Scientist: The target is ribosomal silencing factor RsfS from Alphaproteobacteria: MIDVVLDSLDDAKAENTVAIDITGKSSLSDHMVVTSGRSHRHVGAVADQLMRALKDEGYGSPRVEGLPHCDWVLVDGGDVIVHIFRPEVREFYNIEKMWQAEFSDNPN

The starting antibody Fv, numbered sequentially along each chain, is: VH: EVQLQQSGAELVKPGASVKISCKASGYISIYDDINWVKQSRGKSLEWIGYIVLGNGNTNYNQRFKGKATLTVDKSSSTAYIQLNSLTSEDSAVYYCARAEGFSPFVMDYWGQGTSVTVSS VL: DIVMTQTTSSLSASLGDRVTISCRASQDIENNLNWYQQKPDGTVKLLLYYTSTLHSGVPSRFSGSGSGTDYSLTISNLEPEDIATYYCQQGYNILLTFGGGTKLEIK

Computed backbone of the complex, before any changes:
């Protein structure tokens, strides 16, 4: 799943993509991916293309939140969770640091 | 469902500070934020800023930078606003309002409001 | 700042009437327009978001429309509990701004 996701985001010209391995830290997901679209419209297009790519590969329909606003879209494929932001929204919420804080004490 | 419970009314002297609490309960996630909104008597609503519950990051309306400080206690899902150097122009009702993650600019649940009266 | 204008500050109507409240933005906000109801006791509730989507539990007699800079809230079949002040709010940029409000009264 992660390879399909990263290929789709790259093909859709998503920007500043970060993949975080959360295997064993979530009961449902192995990776969290955070990326950006340049505008509301681009965020929506990235999300639509990703949903299609996941369906075409046989993963079914993902759970999607944040439409039609497209400030911050969640595409939840189960094994991989994808967050697609407008850049200024990503900067304020900074969810990759939230997850780093949750997992920073995982030396054990 | 989400409920926001604010602390009680405040009567304070000019130059003092006040701290208002907003306790969130129900379906709350680390992705949510708490907005603060001011309403002076007989006037419209004015957005002060928000704080992200998961990391305490803040965004302020420039008009309130230096006047307002937003903080959060993640363990209790309680957000705070501190208002400093109070003047009569700060007399208002102050609301907290939740924005759900993925819909960050939509305030879907509001607290009951906290009246602040600054009297000389 | 995006300035939100509700030119009608006060509006009187009869029970059962259809009422329309207008809101104008100083620039295109791409349907990022929300409506709030403030009851006389100060209670504030979200009615609609993204121009026309009803928030959970809001009666279907409330509806919203518009695009670009011009938006409206419509209340069909006015009921006594609809006595309130109605505010529009843009969520297009991160500096959120509200309209001046429209107070609805029953004749």
């Amino acid at each position: 799943m992660i390879d399909v996701v990263l290929d789709s985001l790259d093909d859709a010209k998503a920007e500043n993509t970060v993949a975080i391995d959360i295997t064993g830290k979530s009961s449902l997901s192995d990776h969290m991916v955070v990326t950006s679209g340049r505008s509301h419209r681009h965020v929506g297009a990235v999300a639509d293309q990703l949903m299609r790519a996941l369906k075409d590969e046989g993963y079914g329909s993902p759970r999607v939140e944040g439409l039609p606003h497209c400030d911050w879209v969640l595409v939840d494929g189960g094994d991989v969770i994808v967050h697609i932001f407008r850049p200024e929204v990503r900067e304020f919420y900074n969810i990759e640091k939230m997850w780093q804080a949750e997992f920073s004490d995982n030396p054990n | 469902e989400v409920q926001l419970q604010q602390s009680g009314a405040e009567l304070v002297k000019p130059g003092a500070s006040v701290k208002i609490s907003c306790k969130a309960s129900g379906y709350i996630s680390i992705y949510d934020d708490i907005n603060w909104v001011k309403q002076s008597r007989g006037k419209s609503l004015e957005w002060i800023g928000y704080i992200v519950l998961g990391n305490g990051n803040t965004n302020y309306n420039q008009r309130f930078k230096g006047k307002a400080t937003l903080t959060v206690d993640k363990s209790s899902s309680t957000a705070y606003i501190q208002l400093n150097s109070l003047t009569s122009e700060d007399s208002a009702v102050y609301y907290c309002a939740r924005a759900e993650g993925f819909s960050p600019f939509v305030m879907d649940y509001w607290g009951q409001g906290t009246s602040v009266t600054v009297s000389s | 700042d995006i300035v939100m204008t509700q030119t009608t500050s006060s509006l009187s109507a009869s029970l059962g009437d259809r009422v329309t409240i207008s809101c104008r933005a100083s620039q295109d906000i791409e349907n990022n327009l929300n409506w709030y109801q403030q009851k006389p006791d100060g209670t504030v509730k979200l009615l609609l978001y993204y121009t026309s989507t009803l928030h959970s539990g809001v009666p279907s007699r409330f509806s919203g429309s518009g695009s670009g800079t011009d938006y409206s809230l419509t209340i069909s079949n006015l009921e006594p509990e609809d006595i309130a002040t109605y505010y529009c709010q843009q969520g297009y940029n991160i500096l959120l701004t509200f309209g001046g409000g429209t107070k609805l009264e029953i004749k």

All structures and binding effects discussed here are computed predictions rather than measurements.

What does light-chain Y50->Q do? This CDR-L2 tyrosine rests against target P68 and H69.

Colleague: It is predicted to be strongly deleterious. The variant cannot be placed on the target with confidence, so its contacts are unknown. Glutamine probably cannot match the flat face that tyrosine offers this loop.

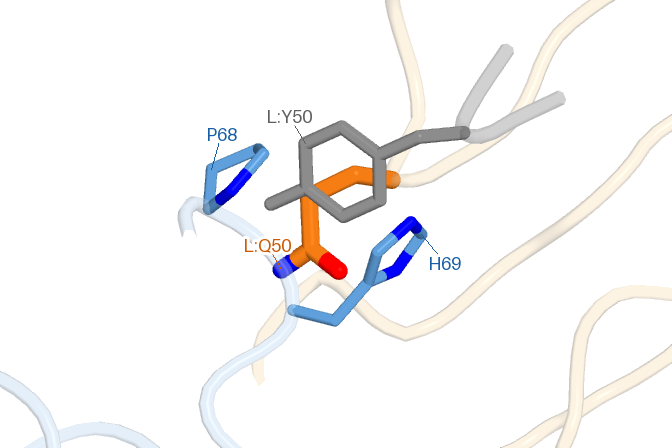
Light-chain Y50->Q beside target P68 and H69, with the old side chain gray, the new one orange and target residues blue. The close-ups each come from a single predicted structure, whose polar contacts are dashed; the text goes by what most predictions agree on, which may be fewer bonds.

Scientist: And light-chain Y92->T, in CDR-L3, where tyrosine lies against target H40?

Colleague: That is predicted to be damaging. There is no reliable pose to inspect, but threonine may be too short to cover the histidine.

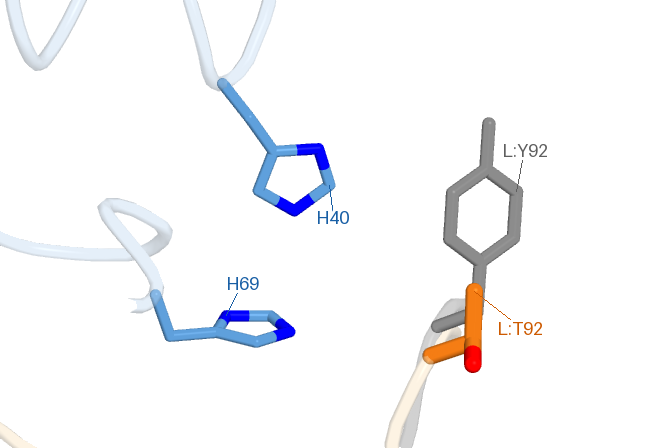
Light-chain Y92->T with target H40 and H69.

Scientist: Heavy-chain Y50, in CDR-H2, only grazes target F92 and Y93. What about Y50->F?

Colleague: The replacement is predicted to be beneficial, and this variant becomes the reference. Phenylalanine settles against target F92, while heavy-chain Y31 gains contact with target H83. Removing the hydroxyl likely lets the ring fit this nonpolar surface better.

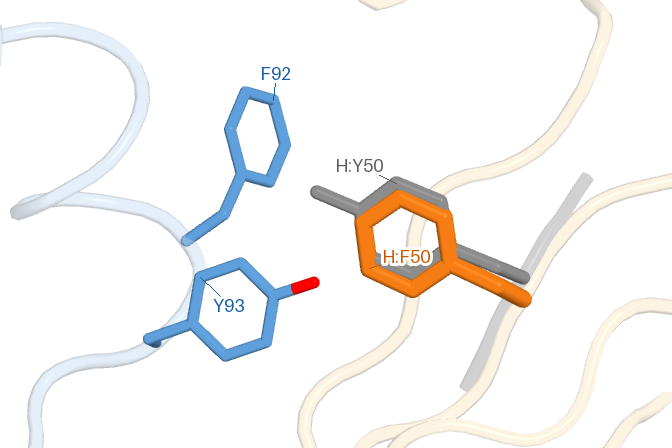
Heavy-chain Y50->F with target F92 and Y93.

Scientist: What follows from light-chain N32->H, in CDR-L1? The asparagine just brushes target H69 and D71.

Colleague: It is predicted to be advantageous, so it joins heavy-chain F50 in the reference. Histidine contacts target H40 and H69, hydrogen bonding to H40 and the H69 backbone. Heavy-chain V106 also meets target H69, though heavy-chain F102 loses target H83. The larger polar side chain seems to bridge a gap that asparagine leaves open.

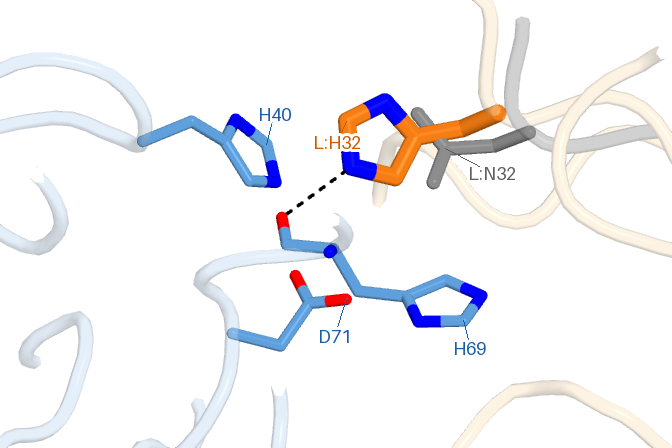
Light-chain N32->H with target H40, H69 and D71.

Scientist: Heavy-chain N55, in CDR-H2, touches target M98 and hydrogen bonds to the target Y93 backbone. How does N55->D fare?

Colleague: It is predicted to be deleterious. Aspartate keeps the M98 contact but loses the bond, and heavy-chain N57 loses its own bond to the target F92 backbone. A backbone carbonyl probably needs a donor here, which asparagine supplies and aspartate lacks.

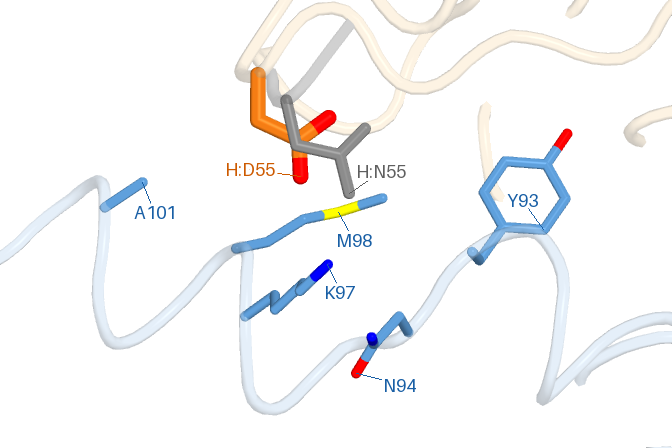
Heavy-chain N55->D with target Y93, N94, K97, M98 and A101.

Scientist: What about heavy-chain F102->S? This CDR-H3 ring lies across target E65, W72 and L74.

Colleague: Serine is predicted to be damaging. Only the E65 contact survives, so the likely cost is leaving hydrophobic W72 and L74 without the ring's cover.

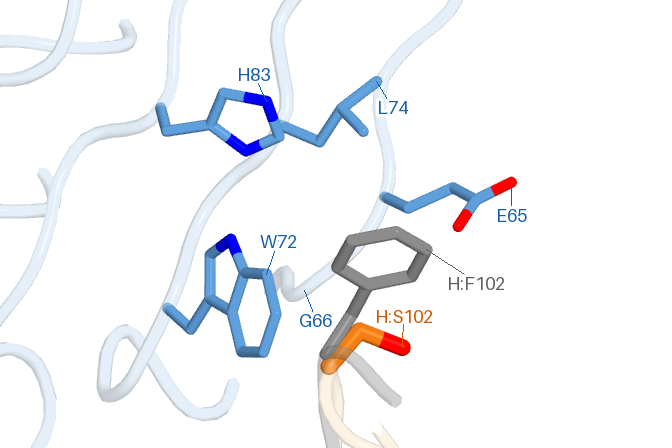
Heavy-chain F102->S with target E65, G66, W72, L74 and H83.

Scientist: Suppose we take light-chain H32->R, replacing the histidine that bonds to both target H40 and H69?

Colleague: That is predicted to be neutral, and the reference keeps histidine. Arginine still touches H40 and bonds to the H69 backbone, although the other contacts go. Reaching both residues may matter more than having a ring.

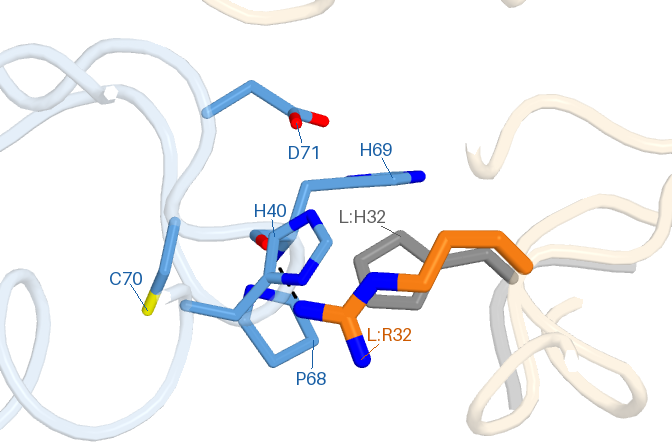
Light-chain H32->R with target H40, P68, H69, C70 and D71.

Scientist: Heavy-chain F50 sits against target F92. What if F50->Y restores the hydroxyl?

Colleague: The reversal is predicted to be deleterious. Tyrosine again makes only glancing contact with target F92 and Y93, supporting the idea that the hydroxyl hinders close packing.

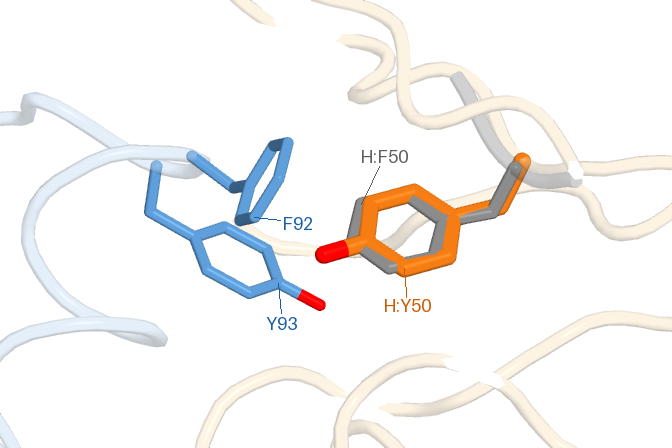
Heavy-chain F50->Y with target F92 and Y93.

Scientist: In CDR-H1, heavy-chain D33 hydrogen bonds to target Y93. What does D33->M do?

Colleague: It is predicted to be tolerated, with no clear gain, so aspartate stays. Methionine gives up that bond and contacts target F92, which heavy-chain N59 loses. Heavy-chain Y31 and N55 gain backbone hydrogen bonds involving target Y93 and F92, respectively. The gains and losses apparently balance.

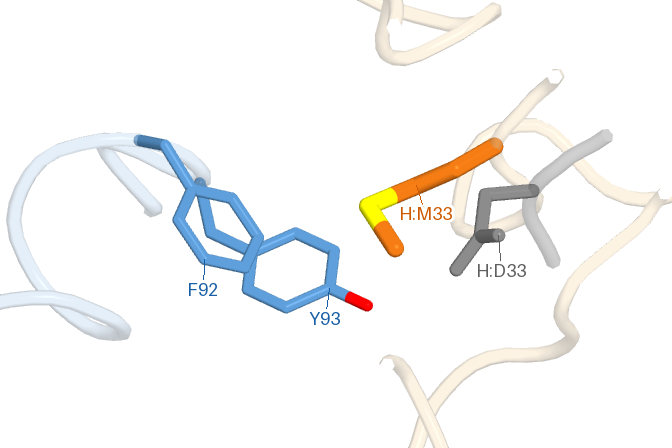
Heavy-chain D33->M with target F92 and Y93.

Scientist: And heavy-chain F102->Y, at the ring covering target E65, W72 and L74?

Colleague: This variant is predicted to be neutral and is not carried forward. Tyrosine keeps all those contacts and adds target H83. The aromatic ring seems to do the work, with room to spare for a hydroxyl.

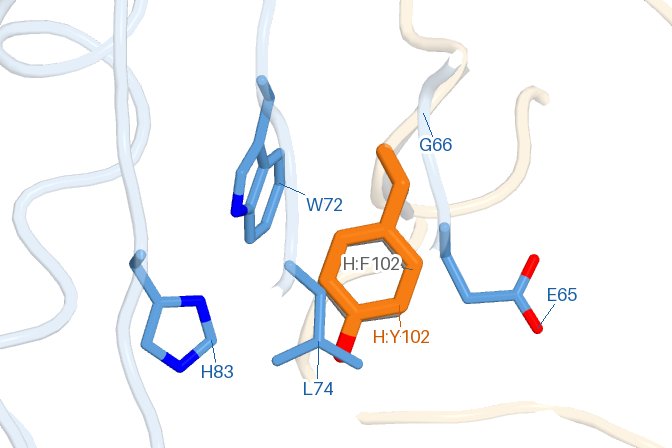
Heavy-chain F102->Y with target E65, G66, W72, L74 and H83.

Scientist: What happens with light-chain Y50->G, which removes the side chain facing target P68 and H69?

Colleague: It is predicted to be damaging. Glycine loses P68 and hardly reaches H69. Together with the glutamine result, this suggests that the target loop needs a broad ring to lean on.

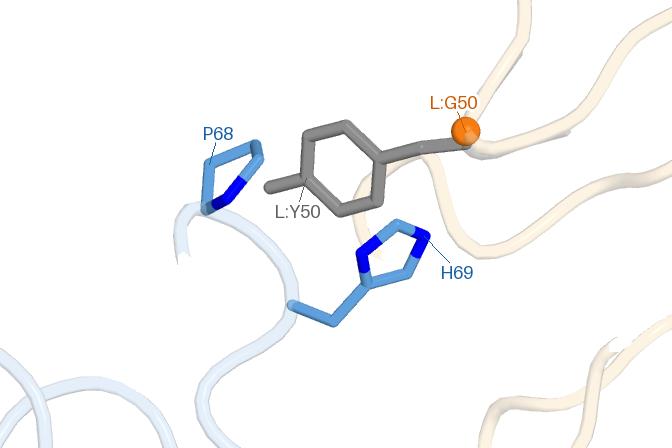
Light-chain Y50->G with target P68 and H69.

Scientist: Heavy-chain F105, in CDR-H3, contacts target D71 and V89. How about F105->K?

Colleague: Lysine is predicted to be tolerated, leaving the reference unchanged. It forms a salt bridge with D71 but loses V89. Light-chain H32 also loses packing against target H69, and light-chain Y92 loses a backbone hydrogen bond with target R86. The charge pairing may simply offset those losses.

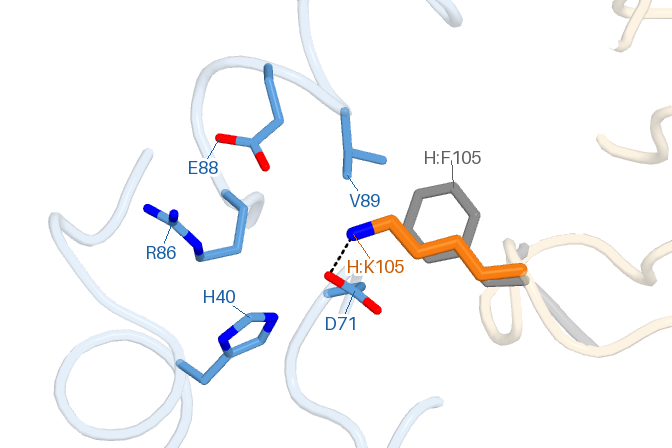
Heavy-chain F105->K with target H40, D71, R86, E88 and V89.

Scientist: Light-chain E30, in CDR-L1, only skims target H40. What does E30->K bring?

Colleague: The charge reversal is predicted to be deleterious. Lysine finds no lasting partner on the target. So faint an original contact hardly explains the result, but a positive charge may be unwelcome near target H40 and R41.

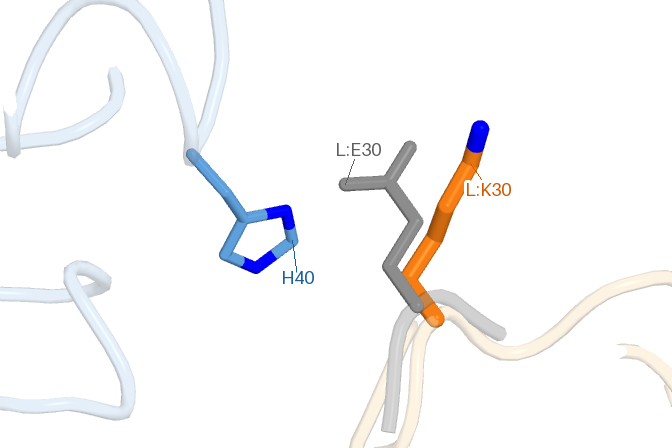
Light-chain E30->K with target H40.

Scientist: What about heavy-chain D33->L, again replacing the aspartate bonded to target Y93?

Colleague: It is predicted to be beneficial, and leucine enters the reference. It nestles against both target F92 and Y93. Heavy-chain Y31 gains packing and a backbone hydrogen bond with Y93, and heavy-chain V52 reaches F92, while heavy-chain N59 and P104 lose contact with this pair. Methionine engages only F92, so leucine's branched shape probably matters as well as its hydrophobicity.

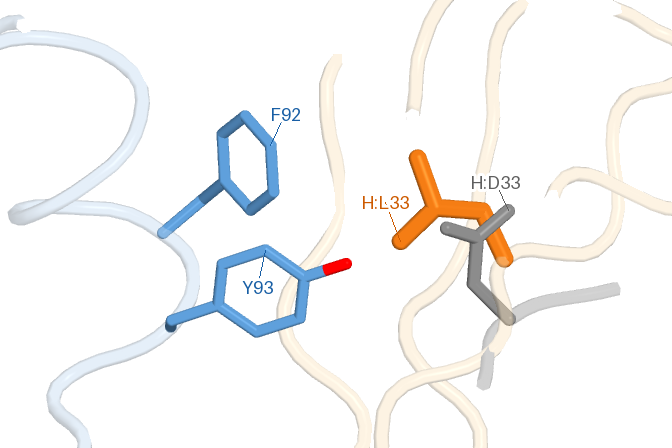
Heavy-chain D33->L with target F92 and Y93.

Scientist: Heavy-chain F102 now touches target E65, G66, W72 and L74. How does F102->P compare?

Colleague: Proline is predicted to be damaging. It keeps only E65, and heavy-chain S103 loses target H69, although heavy-chain G101 gains a backbone hydrogen bond to target Y93. Like serine, proline seems too small to reach W72 and L74, and it may also constrain the loop.

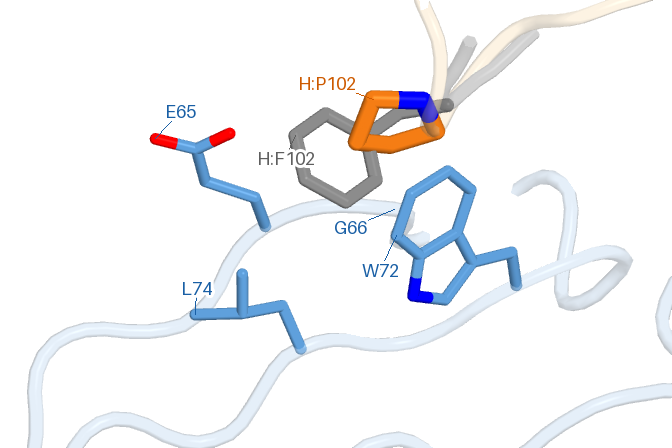
Heavy-chain F102->P with target E65, G66, W72 and L74.

Scientist: And heavy-chain S103->Y, where the CDR-H3 serine touches target H69?

Colleague: That is predicted to be neutral, so serine remains. Tyrosine keeps H69, contacts target G66 and bonds to its backbone. However, light-chain E30 loses the salt bridge it makes with target R41 in the current reference, which may cancel the gain.

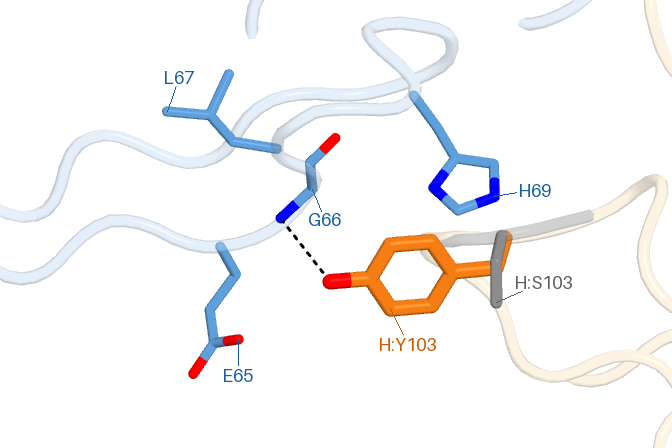
Heavy-chain S103->Y with target E65, G66, L67 and H69.

Scientist: Which design is best overall?

Colleague: It is the one carrying heavy-chain D33->L and Y50->F with light-chain N32->H. It is predicted to bind far better than the start, with a confidently modelled interface: VH: EVQLQQSGAELVKPGASVKISCKASGYISIYDLINWVKQSRGKSLEWIGFIVLGNGNTNYNQRFKGKATLTVDKSSSTAYIQLNSLTSEDSAVYYCARAEGFSPFVMDYWGQGTSVTVSS VL: DIVMTQTTSSLSASLGDRVTISCRASQDIENHLNWYQQKPDGTVKLLLYYTSTLHSGVPSRFSGSGSGTDYSLTISNLEPEDIATYYCQQGYNILLTFGGGTKLEIK

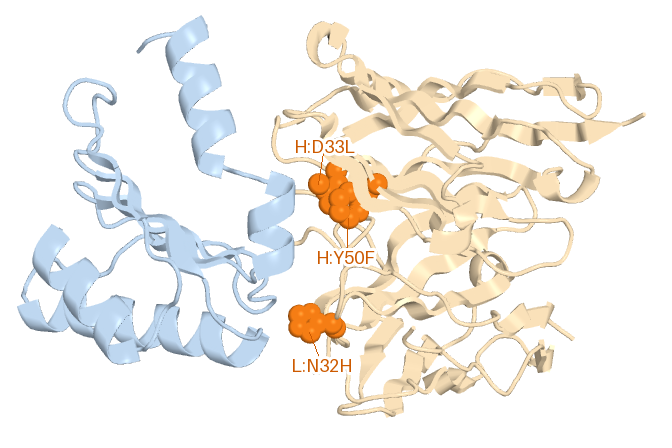
The whole final complex, with the target pale blue, the binder pale orange and side chains that differ from the start as orange spheres.

Scientist: So what does this target want from a binder?

Colleague: The predictions favor close nonpolar packing around target F92 and Y93, from leucine at heavy-chain 33 and phenylalanine at heavy-chain 50, with a hydrogen bond donor at heavy-chain 55 for the nearby target backbone. They favor an aromatic ring at heavy-chain 102 over target W72 and L74, and tyrosines at light-chain 50 and 92 against target P68, H69 and H40. Light-chain 32 suits histidine or arginine, both able to span target H40 and H69, and light-chain 30 suits glutamate near target R41. Heavy-chain 103 and 105 look more permissive.

They argue against swapping the rings at heavy-chain 102 or light-chain 50 and 92 for smaller, nonaromatic residues, and against a hydroxyl at heavy-chain 50, a negative charge at heavy-chain 55 or a positive one at light-chain 30.